Q: The target is a cupin 2 conserved barrel domain-containing protein from the Parcubacteria group, possibly just one domain of it.

Target: MESKEQKIEELKQKGYDPVYVWDAEPNEEDPDHTHPFDTHLIILGGEIEIRMENKSIILQSGNVIDILREKVHYGKAGIQGCRYIVAEKH

Starting antibody Fv: VH: EVQLQQSGAEIVRSGASVKLSCAASGFTIIYVRVHWVKQRPEQGLEWIGWIVPRTGYTAYAPKFQGKATMTADTSSNTAYLQLSRLTSEDTAVYFCNGTAWDLSDELLDYWGQGTTLTVSS VL: DVLMTQTPLSLPVSLGDQASISCRSSQSLDNGYSGNNLEWYLQKPGQSPKLLIYKFSIRASGVPDRFSGSGSGTDFTLKISRVEAEDLGVYYCFQTYYPTHTFGGGTKLEIK

Folding the sequences together gives this model.
């Protein structure tokens, strides 16, 4: 429904800066950590596991997730890797 | 100007260790994946591994496991390659390479100028 | 590790010739989500490599249209429609599909 370009523009209008792409390699991990900013992820392809506290979810193309500042989270790209948009709101 | 600036040439004794650096200017190193590539005199290119500067996550070619250690310091905008237990086989030029995908799905590709390492016996 | 075999090892040409460089992988590069799979680089004497082609056939920014990449599966080709002096150097294919990334052995493009 919404294009990638429309989603990016909406994020920028909501005050997200920067907005960039990350292309995670197969099984690439992001061990438990936090950020001092809010993060919005848009999955463009492949899949990624995001685990927050005691809950884990697998995200695939078109899925989105918000990770609020100071939330401890873990990420792991699937066996095909994962490409996604990262938007930060400071 | 976007650039990866590598540290200067090194001459190091066999058995020692060395740490080579790759500093980004004109962009923040967290936006790229940093690869390290070895090229022995008159030889081809050999992939060592990559590091994700934001997370410290790494992958190494099997040949370089235990030989190479990649790190990054985001506060200094610099990636590092440490080589241990040097032998004559480690005499080479070492390149750093930063890659990123932009929002238009184009691959951005930056190379440092290379650092010559000479291992003396 | 995926073996990347380039042929020929040396390719003598006259300026203006068409040149064709082959790269063969020991395993298929086709089976993934569309990350980087197969790239071509040119390294001129005394310089760092420069990206020419990514995703099998897409020219990097600023690369002249006389360069074209093709292929799929295990067989890949880089073509230069009319060789210019600035094209001389060593060409490498590079696969990033598998966890251990590997370069081909290189093909030296040089004057006859």
């Amino acid at each position: 429904m919404e294009s990638k370009e429309q989603k990016i523009e909406e994020l920028k209008q909501k005050g997200y800066d920067p907005v960039y792409v990350w292309d995670a390699e197969p099984n690439e991990e992001d061990p438990d950590h936090t950020h001092p900013f809010d993060t919005h992820l848009i999955i463009l392809g492949g899949e990624i596991e995001i685990r927050m506290e005691n809950k884990s979810i697998i995200l695939q193309s078109g899925n989105v997730i918000d990770i609020l500042r100071e939330k401890v989270h873990y990420g792991k790209a699937g066996i095909q890797g994962c490409r996604y948009i990262v938007a930060e709101k400071h | 100007e976007v650039q990866l600036q590598q540290s200067g040439a090194e001459i190091v004794r066999s058995g020692a260790s060395v740490k080579l650096s790759c500093a980004a200017s004109g962009f923040t190193i967290i936006y790229v994946r940093v690869h390290w590539v070895k090229q022995r005199p008159e030889q081809g290119l050999e992939w060592i591994g990559w590091i994700v500067p934001r997370t410290g996550y790494t992958a190494y070619a099997p040949k370089f496991q235990g030989k190479a250690t990649m790190t990054a310091d985001t506060s200094s905008n610099t990636a590092y390659l440490q080589l241990s237990r040097l032998t004559s086989e480690d005499t080479a030029v070492y390149f750093c390479n930063g890659t990123a995908w932009d929002l238009s799905d184009e691959l951005l590709d930056y190379w440092g100028q290379g650092t010559t390492l000479t291992v003396s016996s | 590790d995926v073996l990347m075999t380039q042929t020929p090892l040396s390719l003598p040409v006259s300026l203006g010739d068409q040149a064709s460089i082959s790269c063969r992988s020991s395993q298929s590069l086709d089976n993934g989500y569309s990350g980087n799979n197969l790239e071509w680089y040119l390294q001129k004497p005394g310089q760092s490599p420069k990206l020419l082609i990514y995703k099998f056939s897409i020219r990097a920014s600023g690369v002249p249209d006389r360069f074209s990449g093709s292929g799929s599966g295990t067989d890949f080709t880089l073509k230069i429609s009319r060789v210019e002096a600035e094209d001389l150097g060593v060409y490498y294919c590079f696969q990033t599909y598998y966890p251990t990334h590997t370069f081909g052995g290189g093909t030296k493009l040089e004057i006859k």

How does this design sit?

A: Heavy-chain loops cover the target's strand residues from Pro18 to Asp30, an acid-rich stretch, with CDR-H3 also reaching its Lys4, Ile8 and Arg83. The light chain touches the target's Gly45 and Glu25. All structures and binding effects here are computed, not measured, and may be mistaken. Numbering runs sequentially along each chain, and residues without a chain label are the target's. The baseline is the best design so far.

Q: Heavy-chain Trp101 packs on Val21, Asp23 and Arg83 and hydrogen-bonds to Asp23. Does glutamate in its place make the binder stickier?

A: No, it is predicted to be far less sticky, with no reliable pose. Losing the broad ring and putting an acid near Asp23 probably both hurt.

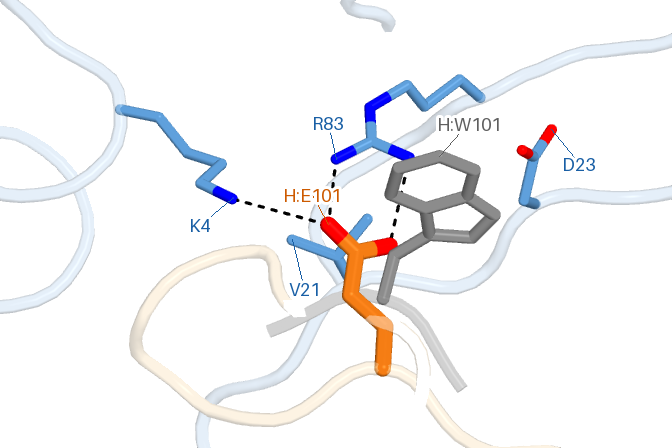
Glutamate in place of heavy-chain Trp101 near Val21, Asp23 and Arg83, with the old side chain gray, the new one orange and target residues blue. The close-ups each come from a single predicted structure, whose polar contacts are dashed; the text goes by what most predictions agree on, which may be fewer bonds.

Q: Take asparagine in place of heavy-chain Thr55, threonine in place of heavy-chain Trp101 and glutamine in place of heavy-chain Asp105. The old threonine rests on Asp30, and the aspartate salt-bridges Lys4 and Arg83. Tell me whether binding is better or worse.

A: Far worse, by prediction. The asparagine hydrogen-bonds to Asp30 and the glutamine to Arg83, but the salt bridges go and the new threonine reaches only Val21. Those losses probably dominate, though no single mutation can be blamed.

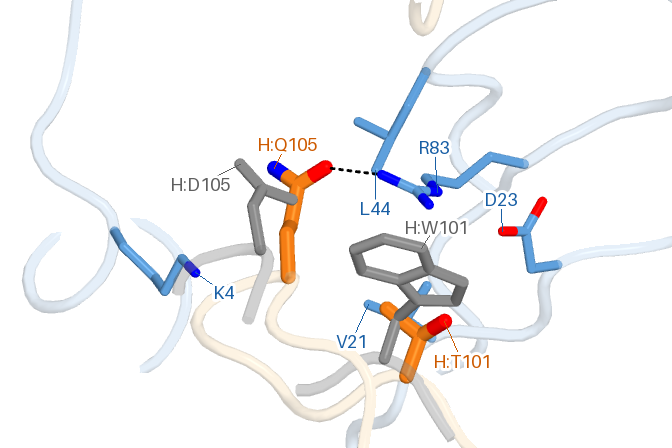
Threonine in place of heavy-chain Trp101 and glutamine in place of heavy-chain Asp105, near Lys4, Val21, Asp23 and Arg83.

Q: Heavy-chain Arg33 lies against Trp22 and Glu25, hydrogen-bonds to the Asp23 backbone and salt-bridges Glu28. Does glutamate in its place cost us binding?

A: Yes, a large loss is predicted, and the binder finds no dependable placement. A negative charge among these acids is likely repelled.

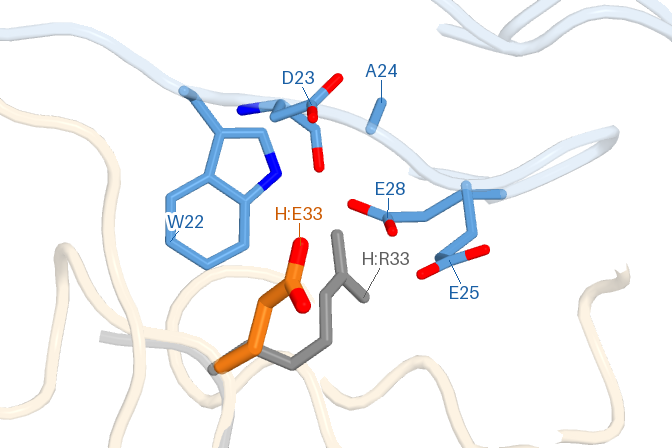
Glutamate in place of heavy-chain Arg33, overlaid on the baseline pose near Trp22, Asp23, Glu25 and Glu28.

Q: Consider glutamine in place of heavy-chain Ile30, aspartate in place of heavy-chain Tyr57 and serine in place of heavy-chain Asp102. The isoleucine grazes Trp22 and the old aspartate Val21, while the tyrosine packs on Glu28 and Glu29 and hydrogen-bonds to the Asn27 backbone. Is this variant stickier?

A: No, less sticky in the model. The glutamine has no lasting contact, the serine still grazes Val21, and the new aspartate sits near Glu28, plausibly a source of repulsion. Light-chain Asn31 gains a hydrogen bond to Gln80, while heavy-chain Thr55 leaves Asp30.

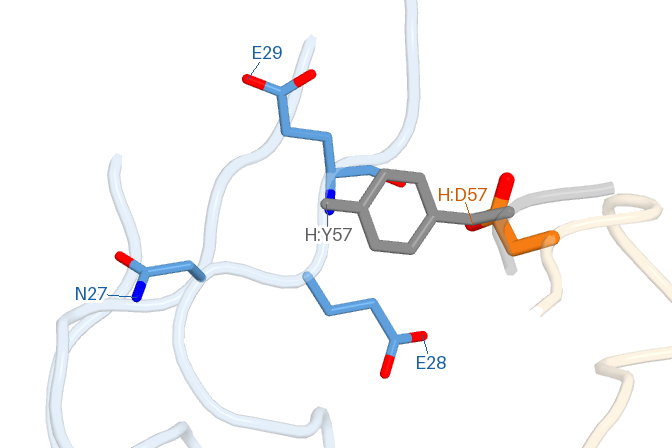
Aspartate in place of heavy-chain Tyr57, near Asn27, Glu28 and Glu29.

Q: Now take aspartate in place of heavy-chain Thr28, glycine in place of light-chain Ser34 and lysine in place of light-chain His101. Only the histidine has a steady contact, a hydrogen bond to Glu25. Better or worse?

A: Predicted binding is far worse, and the pose becomes uncertain. Lysine might seem suited to Glu25, so the contacts don't explain this.

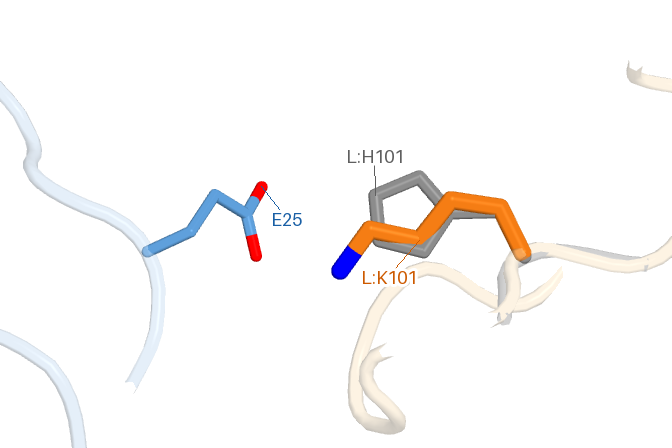
Lysine in place of light-chain His101, overlaid on the baseline pose beside Glu25.

Q: Heavy-chain Tyr31 packs on Pro18 and Tyr20, light-chain Tyr33 rests on Gly45, and light-chain Tyr97 has no regular contact. Do asparagine, isoleucine and arginine in their respective places cost us anything?

A: Yes, much of the predicted binding, and no clear arrangement emerges. Removing two contacting rings may be responsible, but the effects cannot be separated.

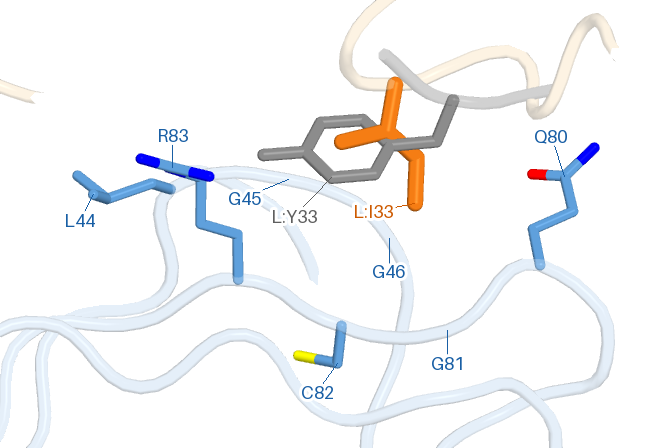
Isoleucine in place of light-chain Tyr33, near Gly45, Gly46, Gln80 and Arg83.

Q: Does aspartate in place of heavy-chain Tyr57 alone, the ring against Glu28 and Glu29, make the binder stickier?

A: No, it is computed to be far less sticky. The aspartate lies near Asp30, which heavy-chain Thr55 releases. New contacts to Glu25, Pro26 and Gln80 elsewhere do not compensate. Trading a ring for an acid seems ill suited to this acidic stretch, though it is unclear why the earlier triple variant suffers less.

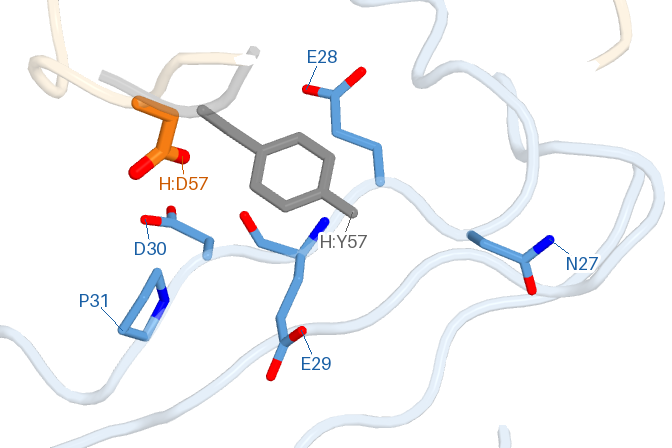
Aspartate in place of heavy-chain Tyr57, near Asn27, Glu28, Glu29 and Asp30.

Q: Tell me whether tyrosine in place of heavy-chain Arg33, the salt-bridge partner of Glu28, binds better or worse.

A: Far worse, the prediction says, with no trustworthy pose. Tyrosine adds no negative charge, so avoiding repulsion appears insufficient; arginine's charge and reach probably matter.

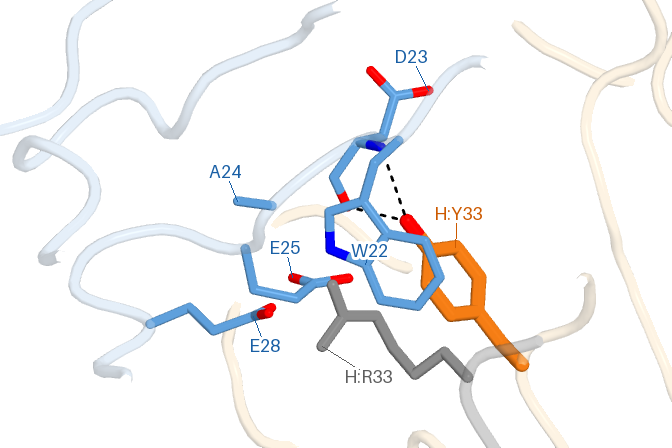
Tyrosine in place of heavy-chain Arg33, near Trp22, Asp23, Glu25 and Glu28.

Q: Combine histidine in place of heavy-chain Arg33, lysine in place of heavy-chain Arg54 and lysine in place of light-chain Tyr33. The arginines pair with Glu28 and Asp30, and the tyrosine touches Gly45. Is there a cost?

A: Yes, predicted binding drops. The histidine still packs on Trp22 and Glu25 and hydrogen-bonds to Glu28, perhaps softening the loss. But both salt bridges go, the heavy-chain lysine only brushes Tyr20, His35 and Glu88, the light-chain lysine holds nothing steadily, and heavy-chain Thr55 leaves Asp30.

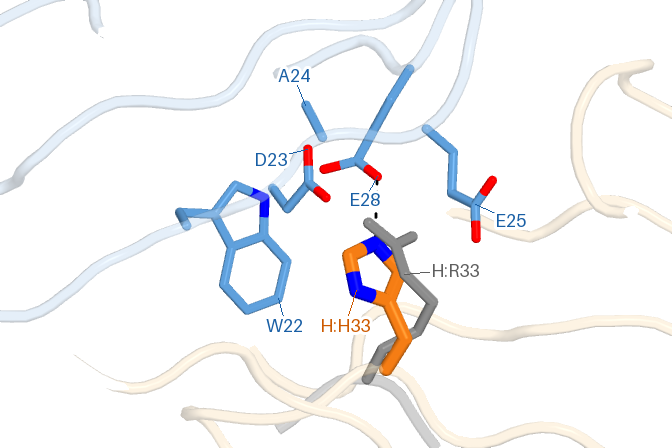
Histidine in place of heavy-chain Arg33, near Trp22, Asp23, Glu25 and Glu28.

Q: Light-chain Tyr33 touches only Gly45. Does tryptophan in its place make the binder stickier?

A: Yes, far stickier by prediction, and this becomes the baseline. The tryptophan spreads over Gly45, Gly46, Cys82 and Arg83 and hydrogen-bonds to the Gln80 backbone. Glycines leave backbone exposed, which likely suits a broad, flat ring. Light-chain Asn31 also bonds to that Gln80 backbone and heavy-chain Leu103 gains Val21, though heavy-chain Thr55 slips from Asp30.

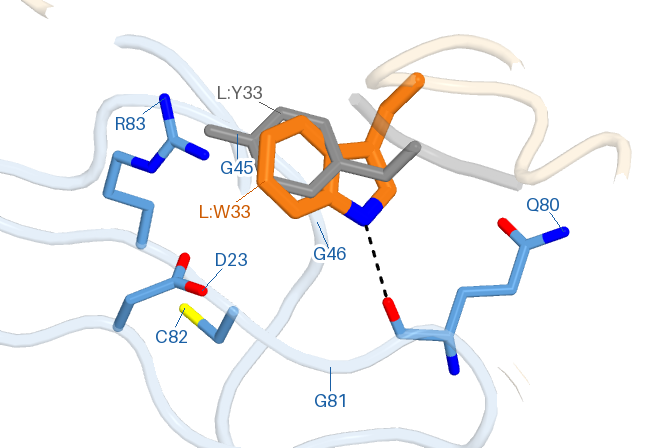
Tryptophan in place of light-chain Tyr33, near Gly45, Gly46, Gln80, Cys82 and Arg83.

Q: Consider tyrosine in place of heavy-chain Trp101, arginine in place of light-chain Asn31 and alanine in place of light-chain Pro99. The tryptophan covers Val21, Asp23 and Arg83, the asparagine bonds to Gln80, and the proline has no stable contact. Better or worse than the baseline?

A: Better in the model, so all three carry forward. The tyrosine keeps packing on Asp23 and Arg83, and the alanine stays clear of the target. The arginine retains the Gln80 bond, packs on Pro26 and Gln80, and salt-bridges Glu25. That charge pairing may help, but no variant isolates it.

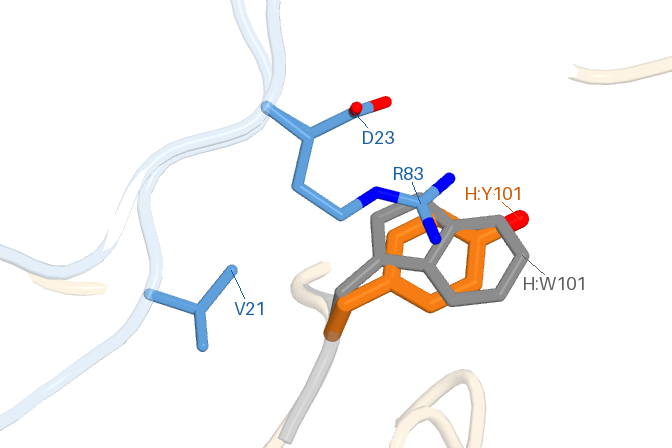
Tyrosine in place of heavy-chain Trp101, near Val21, Asp23 and Arg83.

Q: Heavy-chain Arg33 now salt-bridges both Glu25 and Glu28, and light-chain Trp33 covers the glycine patch. Do tyrosine in place of the arginine and methionine in place of the tryptophan cost us binding?

A: Yes, the computed loss is large and the placement unresolved. This tyrosine is already damaging alone, so the methionine's share is unknown.

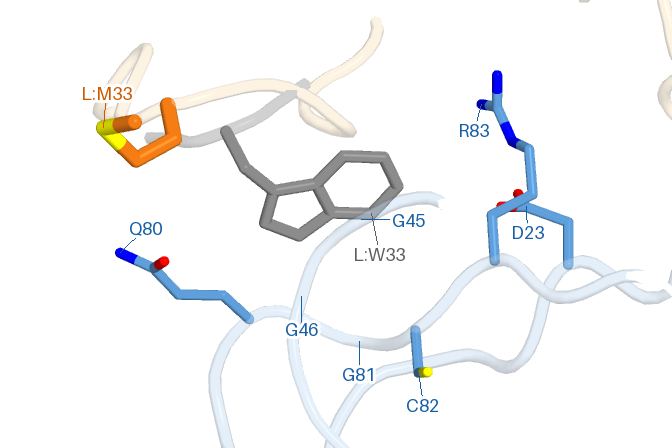
Methionine in place of light-chain Trp33, overlaid on the baseline pose near Gly45, Gly46, Gln80 and Arg83.

Q: Light-chain Tyr97 just brushes Pro26. Does tryptophan in its place make the binder stickier?

A: No, it is predicted to be about equally sticky, and the baseline stands. The ring packs on Pro26 and Gln80, but light-chain Arg31 gives up its Glu25 salt bridge and Gln80 packing while gaining a bond to the Ala24 backbone. Heavy-chain Tyr31 gains Pro18 and heavy-chain Leu103 loses Val21. The exchanges seem to cancel.

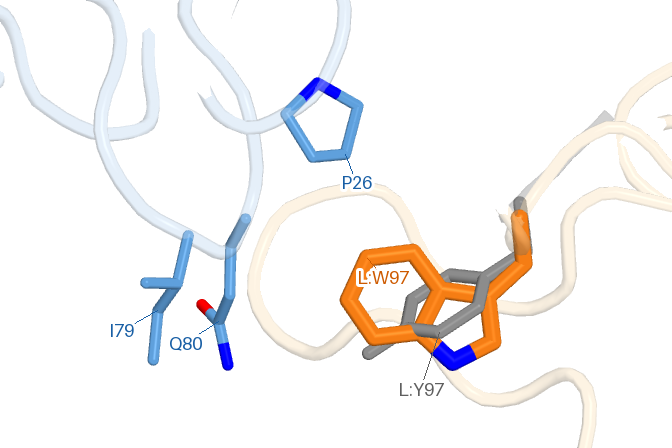
Tryptophan in place of light-chain Tyr97, near Pro26, Ile79 and Gln80.

Q: Take threonine in place of heavy-chain Tyr31, which lies on Tyr20, and alanine in place of heavy-chain Arg33, which holds Glu25 and Glu28. Tell me whether that binds better or worse.

A: It is expected to bind far worse, with no convincing pose. Both replacements are probably too short to preserve the old contacts.

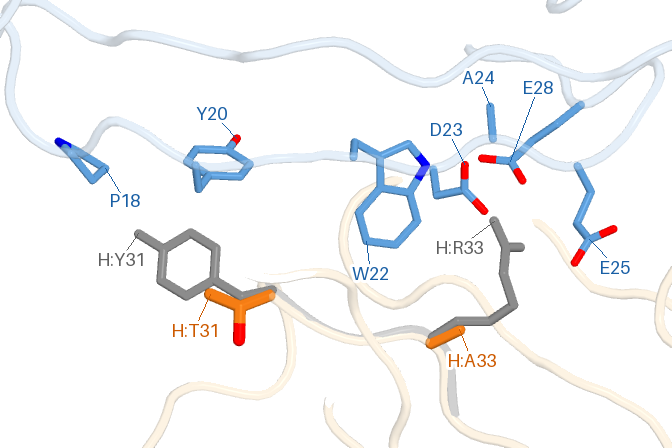
Alanine in place of heavy-chain Arg33 and threonine in place of heavy-chain Tyr31, overlaid on the baseline pose near Tyr20, Trp22, Glu25 and Glu28.

Q: Heavy-chain Leu103 nestles against Ile8, Val19, Tyr20, Val21 and Ile85, and its backbone hydrogen-bonds to Lys4. Does tryptophan in its place cost anything?

A: Yes, predicted binding falls sharply. Only the Lys4 bond and Ile8 packing survive there, and light-chain Arg31 loses its Gln80 bond. The ring appears too bulky for this hydrophobic niche.

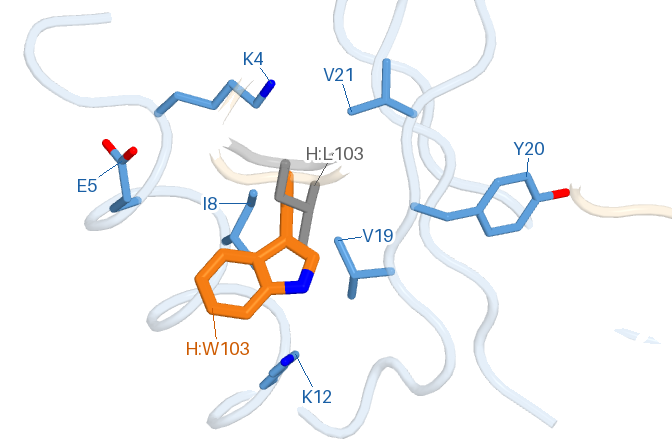
Tryptophan in place of heavy-chain Leu103, near Lys4, Ile8, Val19, Tyr20 and Val21.

Q: Pair tyrosine in place of heavy-chain Arg33, with its two salt bridges, and methionine in place of light-chain Gly32, which skims Gln80. Is that stickier?

A: No, far less sticky in the model, and the pose is doubtful. Losing the arginine could account for this, leaving the methionine's effect unclear.

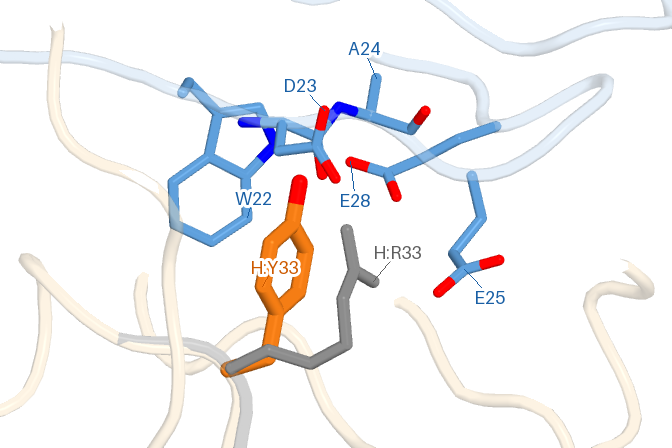
Tyrosine in place of heavy-chain Arg33, overlaid on the baseline pose near Trp22, Asp23, Glu25 and Glu28.

Q: Heavy-chain Thr55 now only grazes Asp30, and light-chain Tyr98 has no consistent contact. Tell me whether asparagine in place of the threonine, with aspartate in place of the tyrosine, binds better or worse.

A: Better, by prediction, and both join the baseline. The asparagine hydrogen-bonds to Asp30 and the Glu29 backbone, while the aspartate merely brushes Glu25. The amide is the more plausible contributor, and its earlier poor showing may reflect the accompanying mutations, but it is never tested alone.

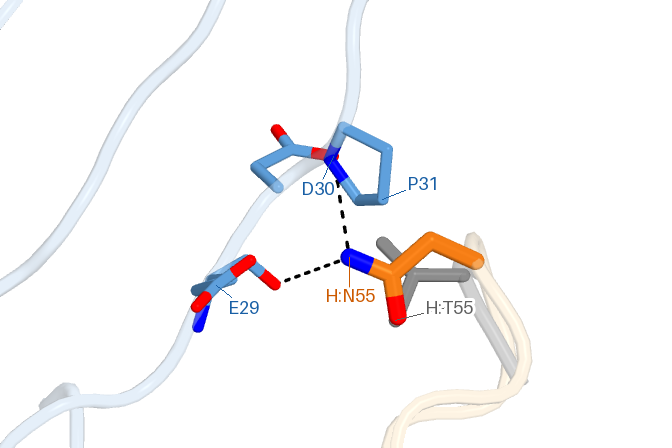
Asparagine in place of heavy-chain Thr55, near Glu29, Asp30 and Pro31.

Q: Which design is best overall?

A: That last variant, which has a confidently modelled interface and is predicted to bind far better than the start. It carries heavy-chain Asn55 and Tyr101 and light-chain Arg31, Trp33, Asp98 and Ala99.

Final design: VH: EVQLQQSGAEIVRSGASVKLSCAASGFTIIYVRVHWVKQRPEQGLEWIGWIVPRNGYTAYAPKFQGKATMTADTSSNTAYLQLSRLTSEDTAVYFCNGTAYDLSDELLDYWGQGTTLTVSS VL: DVLMTQTPLSLPVSLGDQASISCRSSQSLDRGWSGNNLEWYLQKPGQSPKLLIYKFSIRASGVPDRFSGSGSGTDFTLKISRVEAEDLGVYYCFQTYDATHTFGGGTKLEIK

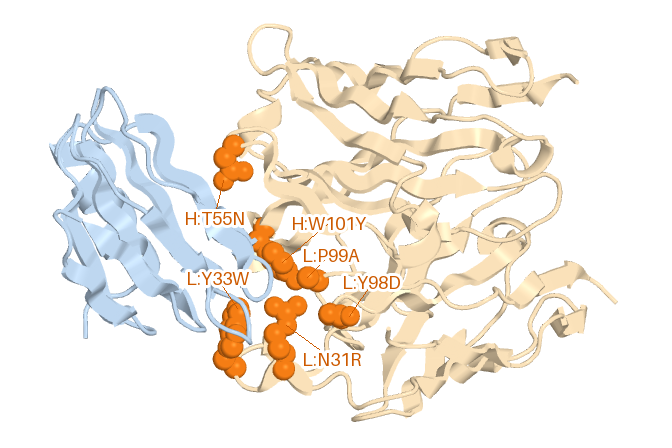
The final complex, with the target pale blue, the binder pale orange and side chains that differ from the start as orange spheres.

Q: What does this target want from a binder?

A: The predictions favor positive charges and hydrogen-bond donors facing its acidic stretch, especially heavy-chain Arg33 at Glu25 and Glu28. Heavy-chain Arg54 and Asn55 at Asp30, and light-chain Arg31 and His101 at Glu25, fit that theme, though their separate contributions are untested.

They also favor rings on its surface: light-chain Trp33 over the glycines, the clearest single gain, heavy-chain Tyr57 on Glu28 and Glu29, and tryptophan or tyrosine at heavy-chain 101 against Asp23 and Arg83. The best design also keeps heavy-chain Tyr31 on Pro18 and Tyr20, heavy-chain Asp105 paired with Lys4, and a compact hydrophobic leucine at heavy-chain 103.

They disfavor replacing heavy-chain Arg33, putting acids at heavy-chain 33, 57 or 101, and crowding heavy-chain 103 with tryptophan.